Client: My target is an anti-sigma factor antagonist from an Actinomycetes bacterium: MEDFSLEIEDRGPSGALIVARGELSIMSAPGLAVEIGALVSRGVRRVVLDLGEVVFADSTGLGFLLNGLRRLSRVGGQLVLVVPPGHVHRVFEMTRLDGVFHLMDTRAQALGELGLAAVGAEG

My starting design is a 68-residue minibinder: SEKQREILRKLSELNLKALSKDEFRSEFKKIGIEVAEKFTDDFFEDLRWLIKKPGYTAEDLFRFFFIN

The two are predicted to dock like this:
């Protein structure tokens, strides 16, 4: 079970939802950073990244999330992470990254926060 | 631990916000924070950006590196 997966849903001209599954580590996280960069290059400015089915994250994986946040921040964009209560949320707390990233418990909350709930496809 | 407290003390003494990318990597090696060779230059730029954020401290950065 080494599969890591990303699904990207268009949420209008400037919005996107990314759903990640599996483990966020050195083997998987570069692909996530690449996808966020590509979205930004295409004009996306509001991104929800759903980590609800990510079962493991280490500091290398978190570092690539920081890359995505930095890229969005430089163009005035926003990144909201879906991180339900559990192990991954505790990793954000232990590293104090829960104060750096905008975390929400559910996808619905995150989409609502960025005004993406009724845009594009229903997720 | 006493070693972790020594590393934290050394981190707190550095002007992390003023370091170049290469200086950042070098100082981390000197104080015993293992910087994996797989980390790219962008990784260190991301960390430099992180440490400049209001409210994020050397202690927080230490915790970032020492999670499993």
């Amino acid at each position: 079970m080494e599969d890591f997966s990303l699904e990207i849903e268009d949420r209008g001209p400037s919005g996107a939802l990314i759903v990640a599954r599996g483990e966020l580590s050195i083997m998987s996280a570069p692909g996530l950073a690449v996808e966020i960069g590509a979205l930004v290059s295409r004009g996306v400015r509001r991104v929800v990244l759903d980590l609800g089915e990510v079962v493991f994250a280490d500091s290398t994986g978190l570092g690539f999330l920081l890359n995505g946040l930095r890229r969005l921040s430089r163009v005035g964009g926003q990144l909201v992470l879906v991180v339900p209560p559990g192990h991954v949320h505790r990793v954000f707390e232990m590293t104090r990254l829960d104060g750096v990233f905008h975390l929400m418990d559910t996808r619905a909350q995150a989409l609502g926060e960025l005004g993406l709930a009724a845009v594009g496809a229903e997720g | 631990s006493e070693k972790q407290r020594e590393i934290l003390r050394k981190l707190s003494e550095l002007n992390l916000k003023a370091l170049s990318k290469d200086e950042f990597r070098s100082e981390f090696k000197k104080i015993g924070i293992e910087v994996a060779e797989k980390f790219t230059d962008d990784f260190f730029e991301d960390l430099r950006w992180l440490i400049k954020k209001p409210g994020y401290t050397a202690e927080d950065l230490f915790r970032f590196f020492f999670i499993n």

What is the site like?

Consultant: It is largely helical, with the target's hydrophobic Leu62, Phe64, Leu66, Leu69, Leu97 and Val100 among polar residues such as Ser59, Asn67, Arg70 and Arg96. The binder meets it mainly through helices 4 and 5 and nearby loops. Every structure and binding outcome here comes from computation, not experiment.

Client: Each variant starts from the best design so far, the incumbent. What about binder Ile31 to Ala with Trp49 to Phe? Ile31 in helix 2 has no stable target contact, while Trp49 in helix 4 rests against target Leu69 and Arg70.

Consultant: Predicted binding is reduced, so the starting design stays. No reliable bound arrangement emerges, leaving no contacts to show which replacement is responsible.

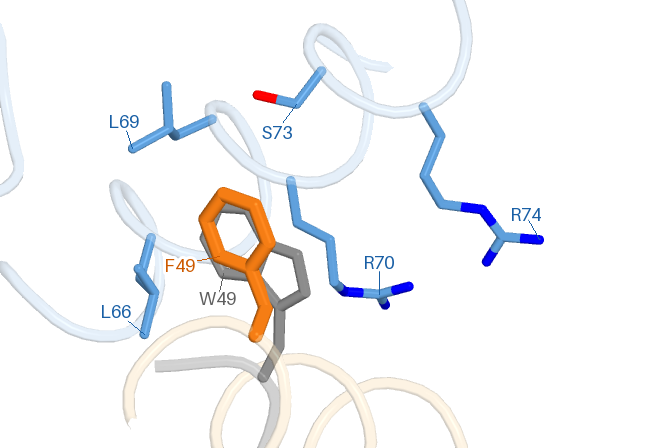
Binder Trp49 to Phe near target Leu69 and Arg70, with the old side chain gray, the new one orange and target residues blue. Here and below, any dashes link polar atoms that lie close in one sampled model; the text goes by what most predictions agree on, which may be fewer bonds.

Client: And Phe43 to Val with Asp46 to Gly, in helix 4? Phe43 grazes target Gly63. Asp46 lies against target Leu66, hydrogen-bonds to Asn67 and forms a salt bridge with Arg70.

Consultant: Predicted affinity rises, and both replacements are kept. Val43 settles against target Gly63 and Phe64, while Gly46 gives up the polar bonds. Binder Thr40 also reaches target Phe64, though binder Tyr56 loses packing. Smaller side chains may let the helix sit closer.

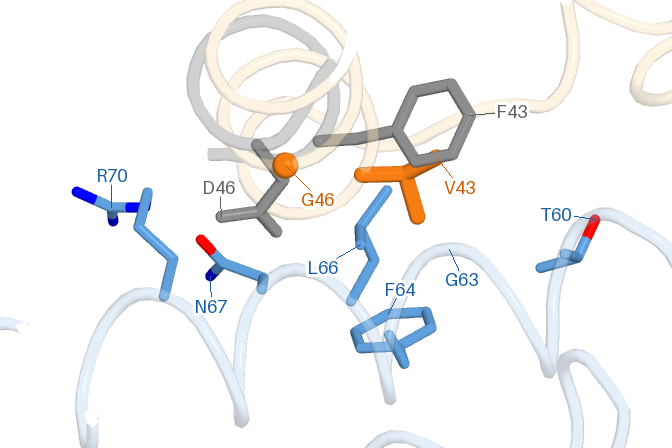
Binder Asp46 to Gly and Phe43 to Val, near target Gly63, Phe64, Asn67 and Arg70.

Client: What of Arg63 to Tyr with Phe64 to Gln, in the binder's helix 5? The arginine touches target Met94, near the like-charged Arg96, and the phenylalanine meets target Ser59, Leu62 and Leu97.

Consultant: This variant is predicted to bind far more weakly, with no dependable placement on the target. Polar glutamine probably suits those leucines poorly, although the tyrosine could contribute.

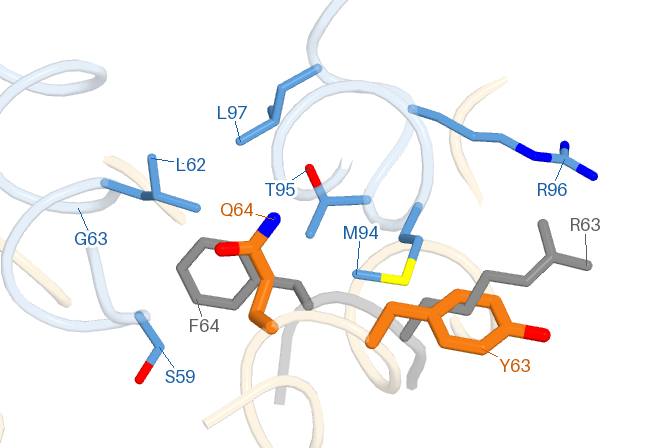
Binder Phe64 to Gln and Arg63 to Tyr, near target Leu62, Met94, Arg96 and Leu97.

Client: How about Glu45 to Gln with Asp60 to Glu? Glu45 in helix 4 brushes target Asn67 and Arg70, and Asp60 in helix 5 forms a salt bridge with target Arg96.

Consultant: Predicted binding is essentially unchanged, so neither is kept. Gln45 makes the same light contacts and Glu60 retains the bridge, suggesting that the flexible arginine accommodates either acid.

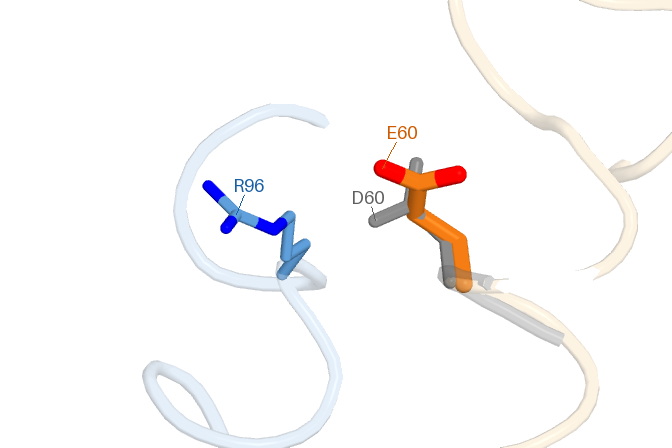
Binder Asp60 to Glu beside target Arg96.

Client: And Lys38 to Leu with Thr40 to Ser? Lys38 in helix 3 now lacks a lasting contact, while the loop residue Thr40 leans on target Phe64.

Consultant: Predicted affinity stays about level, and the incumbent remains. Leu38 only skims target Ile26, as Ser40 does target Phe64, and binder Tyr56 loses its hydrogen bond to the target's Thr95 backbone. These shifts may be minor or offsetting.

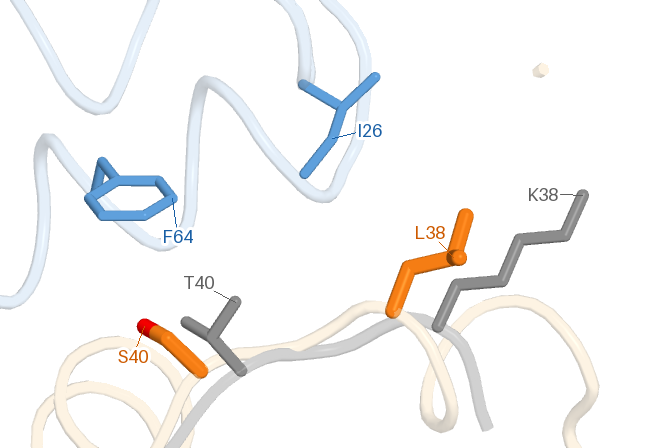
Binder Thr40 to Ser and Lys38 to Leu, near target Ile26 and Phe64.

Client: What about Glu45 to Asp with Leu47 to Phe, in helix 4? Glu45 lightly touches target Asn67 and Arg70, and Leu47 just reaches target Leu66.

Consultant: Predicted binding hardly moves, so both are dropped. Asp45 forms a salt bridge with target Arg70, and Phe47 lies against target Gly63 and Leu66. Binder Arg63 leaves target Met94, possibly cancelling those gains.

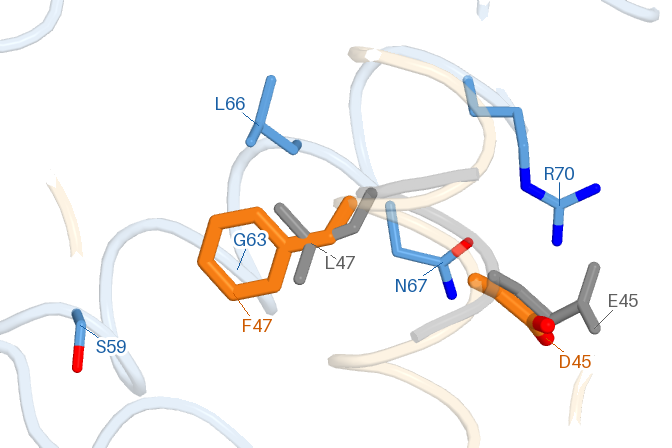
Binder Leu47 to Phe and Glu45 to Asp, near target Gly63, Leu66 and Arg70.

Client: And Trp49 to Leu with Ile67 to Asn? Trp49 covers target Leu69 and Arg70, while Ile67, in the binder's tail, meets target Asp58, Ser59 and Thr95.

Consultant: Predicted affinity falls sharply, and no trustworthy complex emerges. Losing the aromatic ring, making the tail more polar, or both could remove important packing.

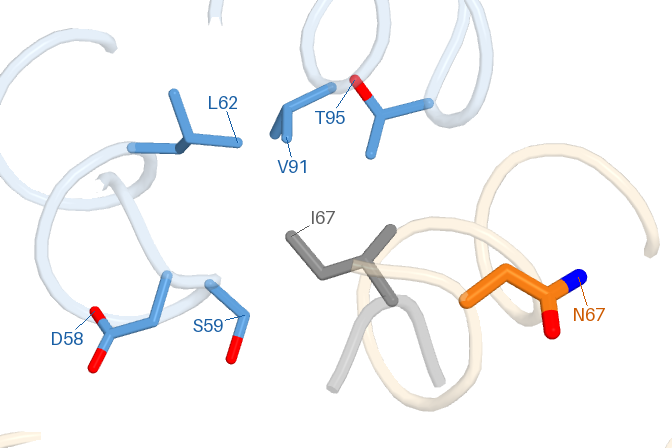
Binder Ile67 to Asn, laid onto the earlier design's pose, near target Asp58, Ser59 and Thr95.

Client: What about Lys53 to Trp with Asn68 to Glu? The loop residue Lys53 touches target Val100, and the terminal Asn68 grazes target Asp58 and Ser59.

Consultant: Predicted binding is about the same, and neither carries forward. Trp53 still meets target Val100, Glu68 has no stable contact, and binder Ile67 gains target Val91. Extra bulk at 53 apparently adds little.

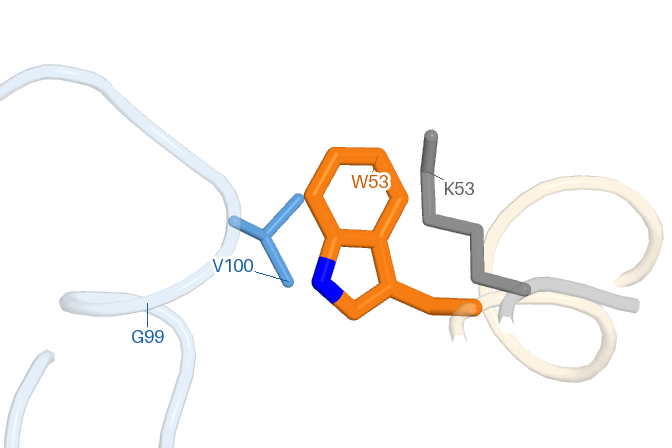
Binder Lys53 to Trp near target Gly99 and Val100.

Client: Suppose that same Lys53 goes to Arg, together with Val35 to Pro? Val35 in helix 3 brushes target Ser59.

Consultant: The incumbent stays, with predicted affinity effectively unchanged. Arg53 keeps the contact with target Val100, Pro35 has no lasting partner, and binder Tyr56 loses its hydrogen bond. The target's valine seems to accept various long side chains.

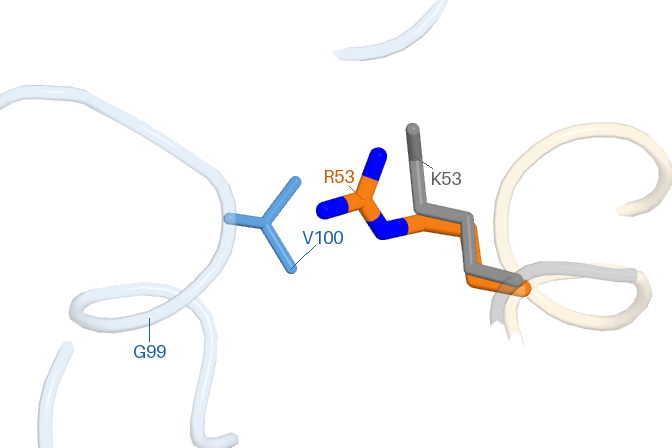
Binder Lys53 to Arg near target Gly99 and Val100.

Client: How about Trp49 to Phe with Leu50 to Val? Trp49 sits on target Leu69 and Arg70, and its helix 4 neighbor Leu50 on target Leu66, Leu97 and Val100.

Consultant: The pair is predicted to strengthen binding and joins the incumbent. Phe49 keeps the tryptophan's partners and adds target Ser73. Val50 holds target Leu66 and Val100, while binder Tyr56 takes up target Leu97 and Arg96. Trimmer hydrophobic groups may fit better together. Phe49's earlier setback thus probably reflects Ala31 or a need for Val50.

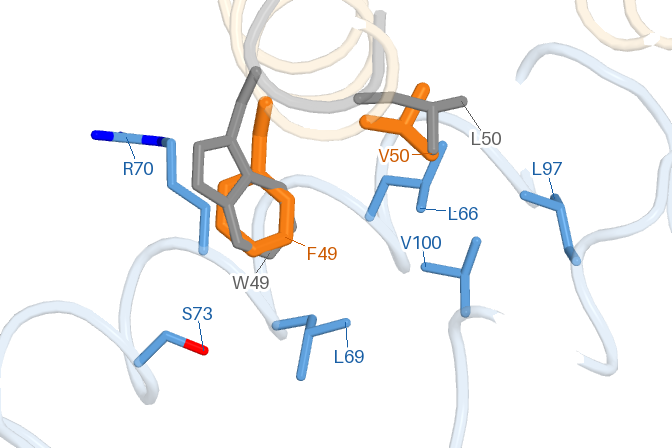
Binder Trp49 to Phe and Leu50 to Val, near target Leu66, Leu69, Ser73 and Val100.

Client: And binder Phe64 to Leu with Phe65 to Ile, in helix 5? The first contacts target Ser59, Leu62 and Leu97, and the second has no consistent target contact.

Consultant: Predicted affinity is much higher, making this the incumbent. Leu64 nestles against target Leu62 and Thr95, the Ile65 backbone hydrogen-bonds to target Ser59, and binder Ile67 gains target Met94. Shedding bulk while staying hydrophobic plausibly seats the helix better, though neither replacement is tested alone.

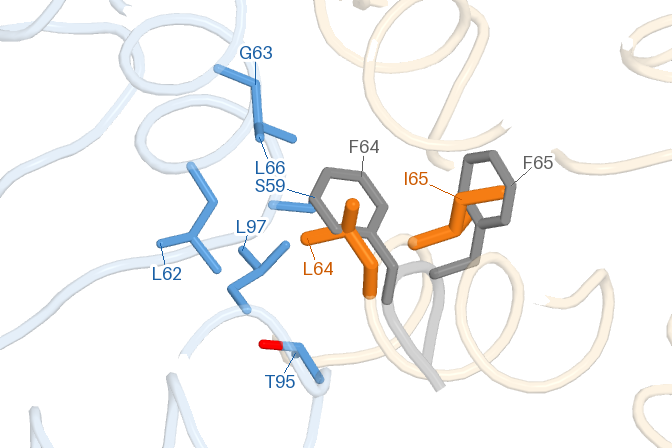
Binder Phe64 to Leu and Phe65 to Ile, near target Ser59, Leu62 and Thr95.

Client: What of the loop replacements Ala18 to Ser and Phe39 to Tyr? Ala18 has no regular target partner, while Phe39 rests on target Ser59.

Consultant: Predicted binding is improved, and both carry forward. Tyr39 keeps that packing and hydrogen-bonds to target Ser59, which loses its bond to binder Ile65. Ser18 stays out of steady contact, so the tyrosine hydroxyl is the likelier cause.

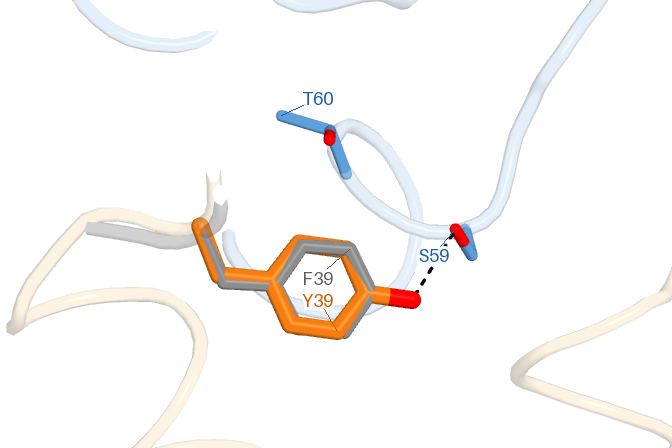
Binder Phe39 to Tyr near target Ser59 and Thr60.

Client: And Leu47 to Phe with Ile67 to Val? Leu47 now has no stable contact, whereas Ile67 touches target Asp58, Ser59, Val91, Met94 and Thr95.

Consultant: Predicted affinity is similar, so the incumbent holds. Phe47 reaches target Gly63, and Val67 retains only target Asp58 and Thr95. A smaller hydrophobic residue seems tolerable in the tail, at least alongside Phe47.

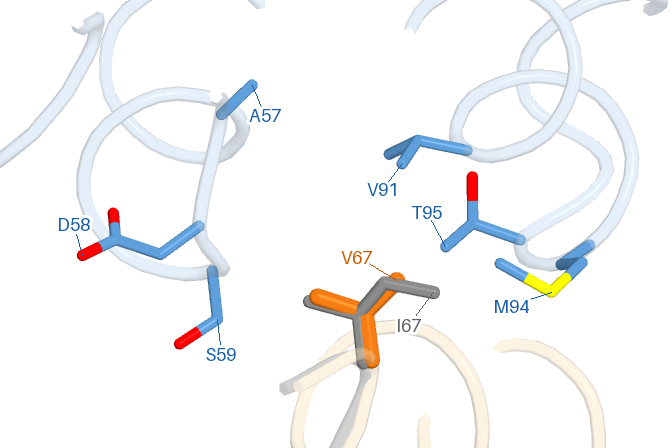
Binder Ile67 to Val near target Asp58, Val91, Met94 and Thr95.

Client: What about Glu27 to Ala, in helix 2, with Leu47 to Phe? Neither old residue consistently touches the target.

Consultant: Predicted binding is greatly reduced. Phe47 meets target Gly63 and Leu66, but binder Tyr39 and Thr40 lose their packing on target Ser59 and Phe64, respectively. Ala27 has no steady contact. Since Phe47 is tolerated in other pairings, an indirect effect of Ala27 on the binder's shape is plausible.

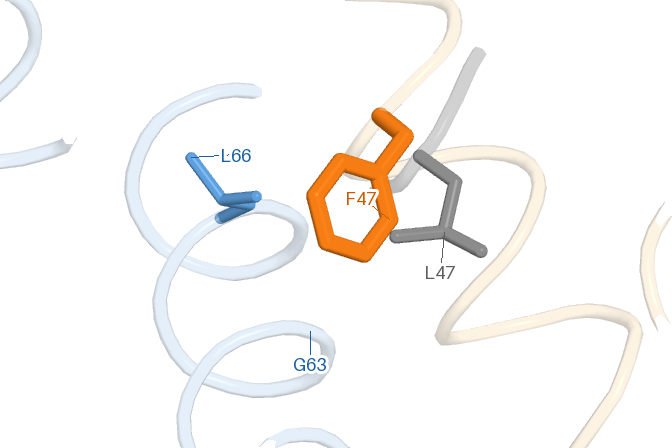
Binder Leu47 to Phe near target Gly63 and Leu66.

Client: And Thr40 to Lys with Leu47 to Phe? Thr40 lies against target Phe64, while Leu47 is unengaged.

Consultant: Predicted affinity drops steeply. Lys40 loses the target's ring, although Phe47 touches target Gly63 and binder Ile65 regains its hydrogen bond. A long, charged side chain probably fits poorly where compact threonine or serine can sit.

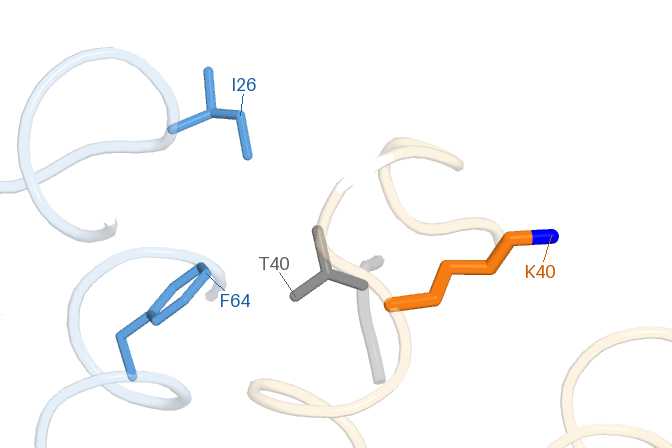
Binder Thr40 to Lys near target Ile26 and Phe64.

Client: How about Glu13 to Lys, in helix 1, with Leu47 to Phe? Both start without lasting target contacts.

Consultant: There is no appreciable change in predicted binding, and neither is adopted. Lys13 finds no partner and Phe47 again meets target Gly63, a contact that seems to offer little.

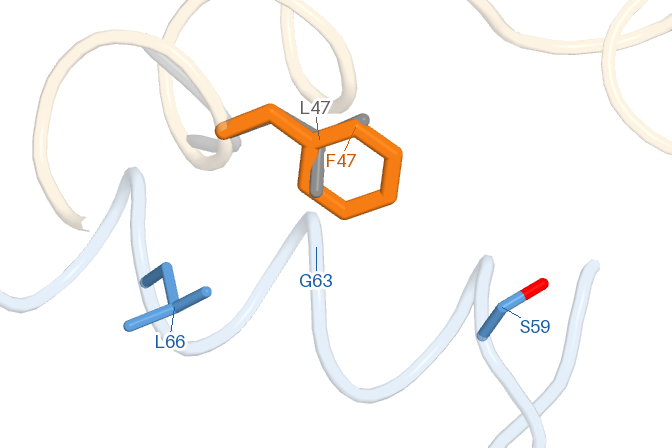
Binder Leu47 to Phe near target Ser59, Gly63 and Leu66.

Client: And Leu47 to Phe with Asp60 to Asn? Leu47 is still unengaged, and Asp60 has its salt bridge with target Arg96.

Consultant: This variant is predicted to bind about as tightly as the incumbent, which stays. Phe47 touches target Gly63. Asn60 rests against target Arg96 without the bridge, and binder Gly55 loses its backbone hydrogen bond to that arginine. The charge pairing appears dispensable in this setting.

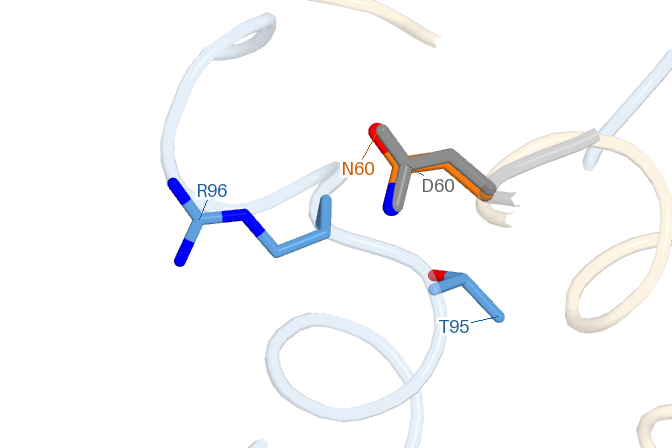
Binder Asp60 to Asn near target Thr95 and Arg96.

Client: Which design comes out best overall?

Consultant: The one carrying Ser18, Tyr39, Val43, Gly46, Phe49, Val50, Leu64 and Ile65. Its interface is modelled with confidence, and it is predicted to bind far more tightly than the start: SEKQREILRKLSELNLKSLSKDEFRSEFKKIGIEVAEKYTDDVFEGLRFVIKKPGYTAEDLFRLIFIN

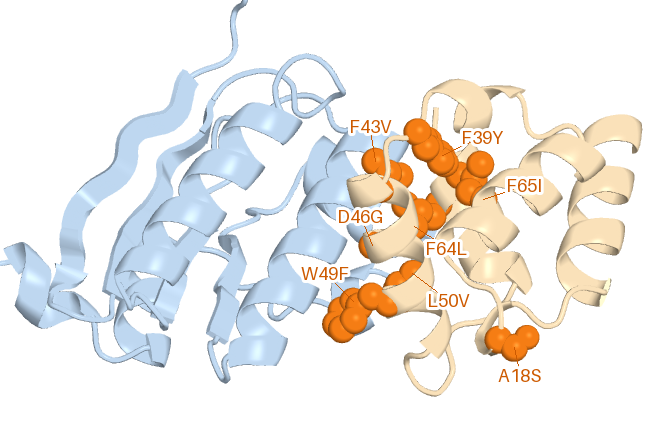
The whole final complex, with the target pale blue, the binder pale orange and side chains that differ from the start as orange spheres.

Client: So what does this target want from a binder?

Consultant: The predictions favor moderately sized hydrophobic side chains: Val43 on target Thr60 and Phe64, Val50 on target Leu66 and Val100, Leu64 on target Leu62 and Thr95, and Ile67 around target Val91 and Met94. They also favor aromatic Phe49 over target Leu69 and Arg70, tiny Gly46 alongside Val43, and compact Thr40 beside target Phe64.

Tyrosines supply both packing and hydrogen bonds, with Tyr39 bonding to target Ser59 and Tyr56 to the target's Thr95 backbone. Binder positions 53 and 60 look permissive, and neither an added salt bridge at 45 nor a ring at 47 brings an evident predicted gain.

The predictions argue against polar replacements at binder positions 64 and 67, lysine at 40, and assuming that Glu27 or Ile31 can change freely because they lack target contacts. Every replacement comes paired with another, so these individual preferences remain inferences.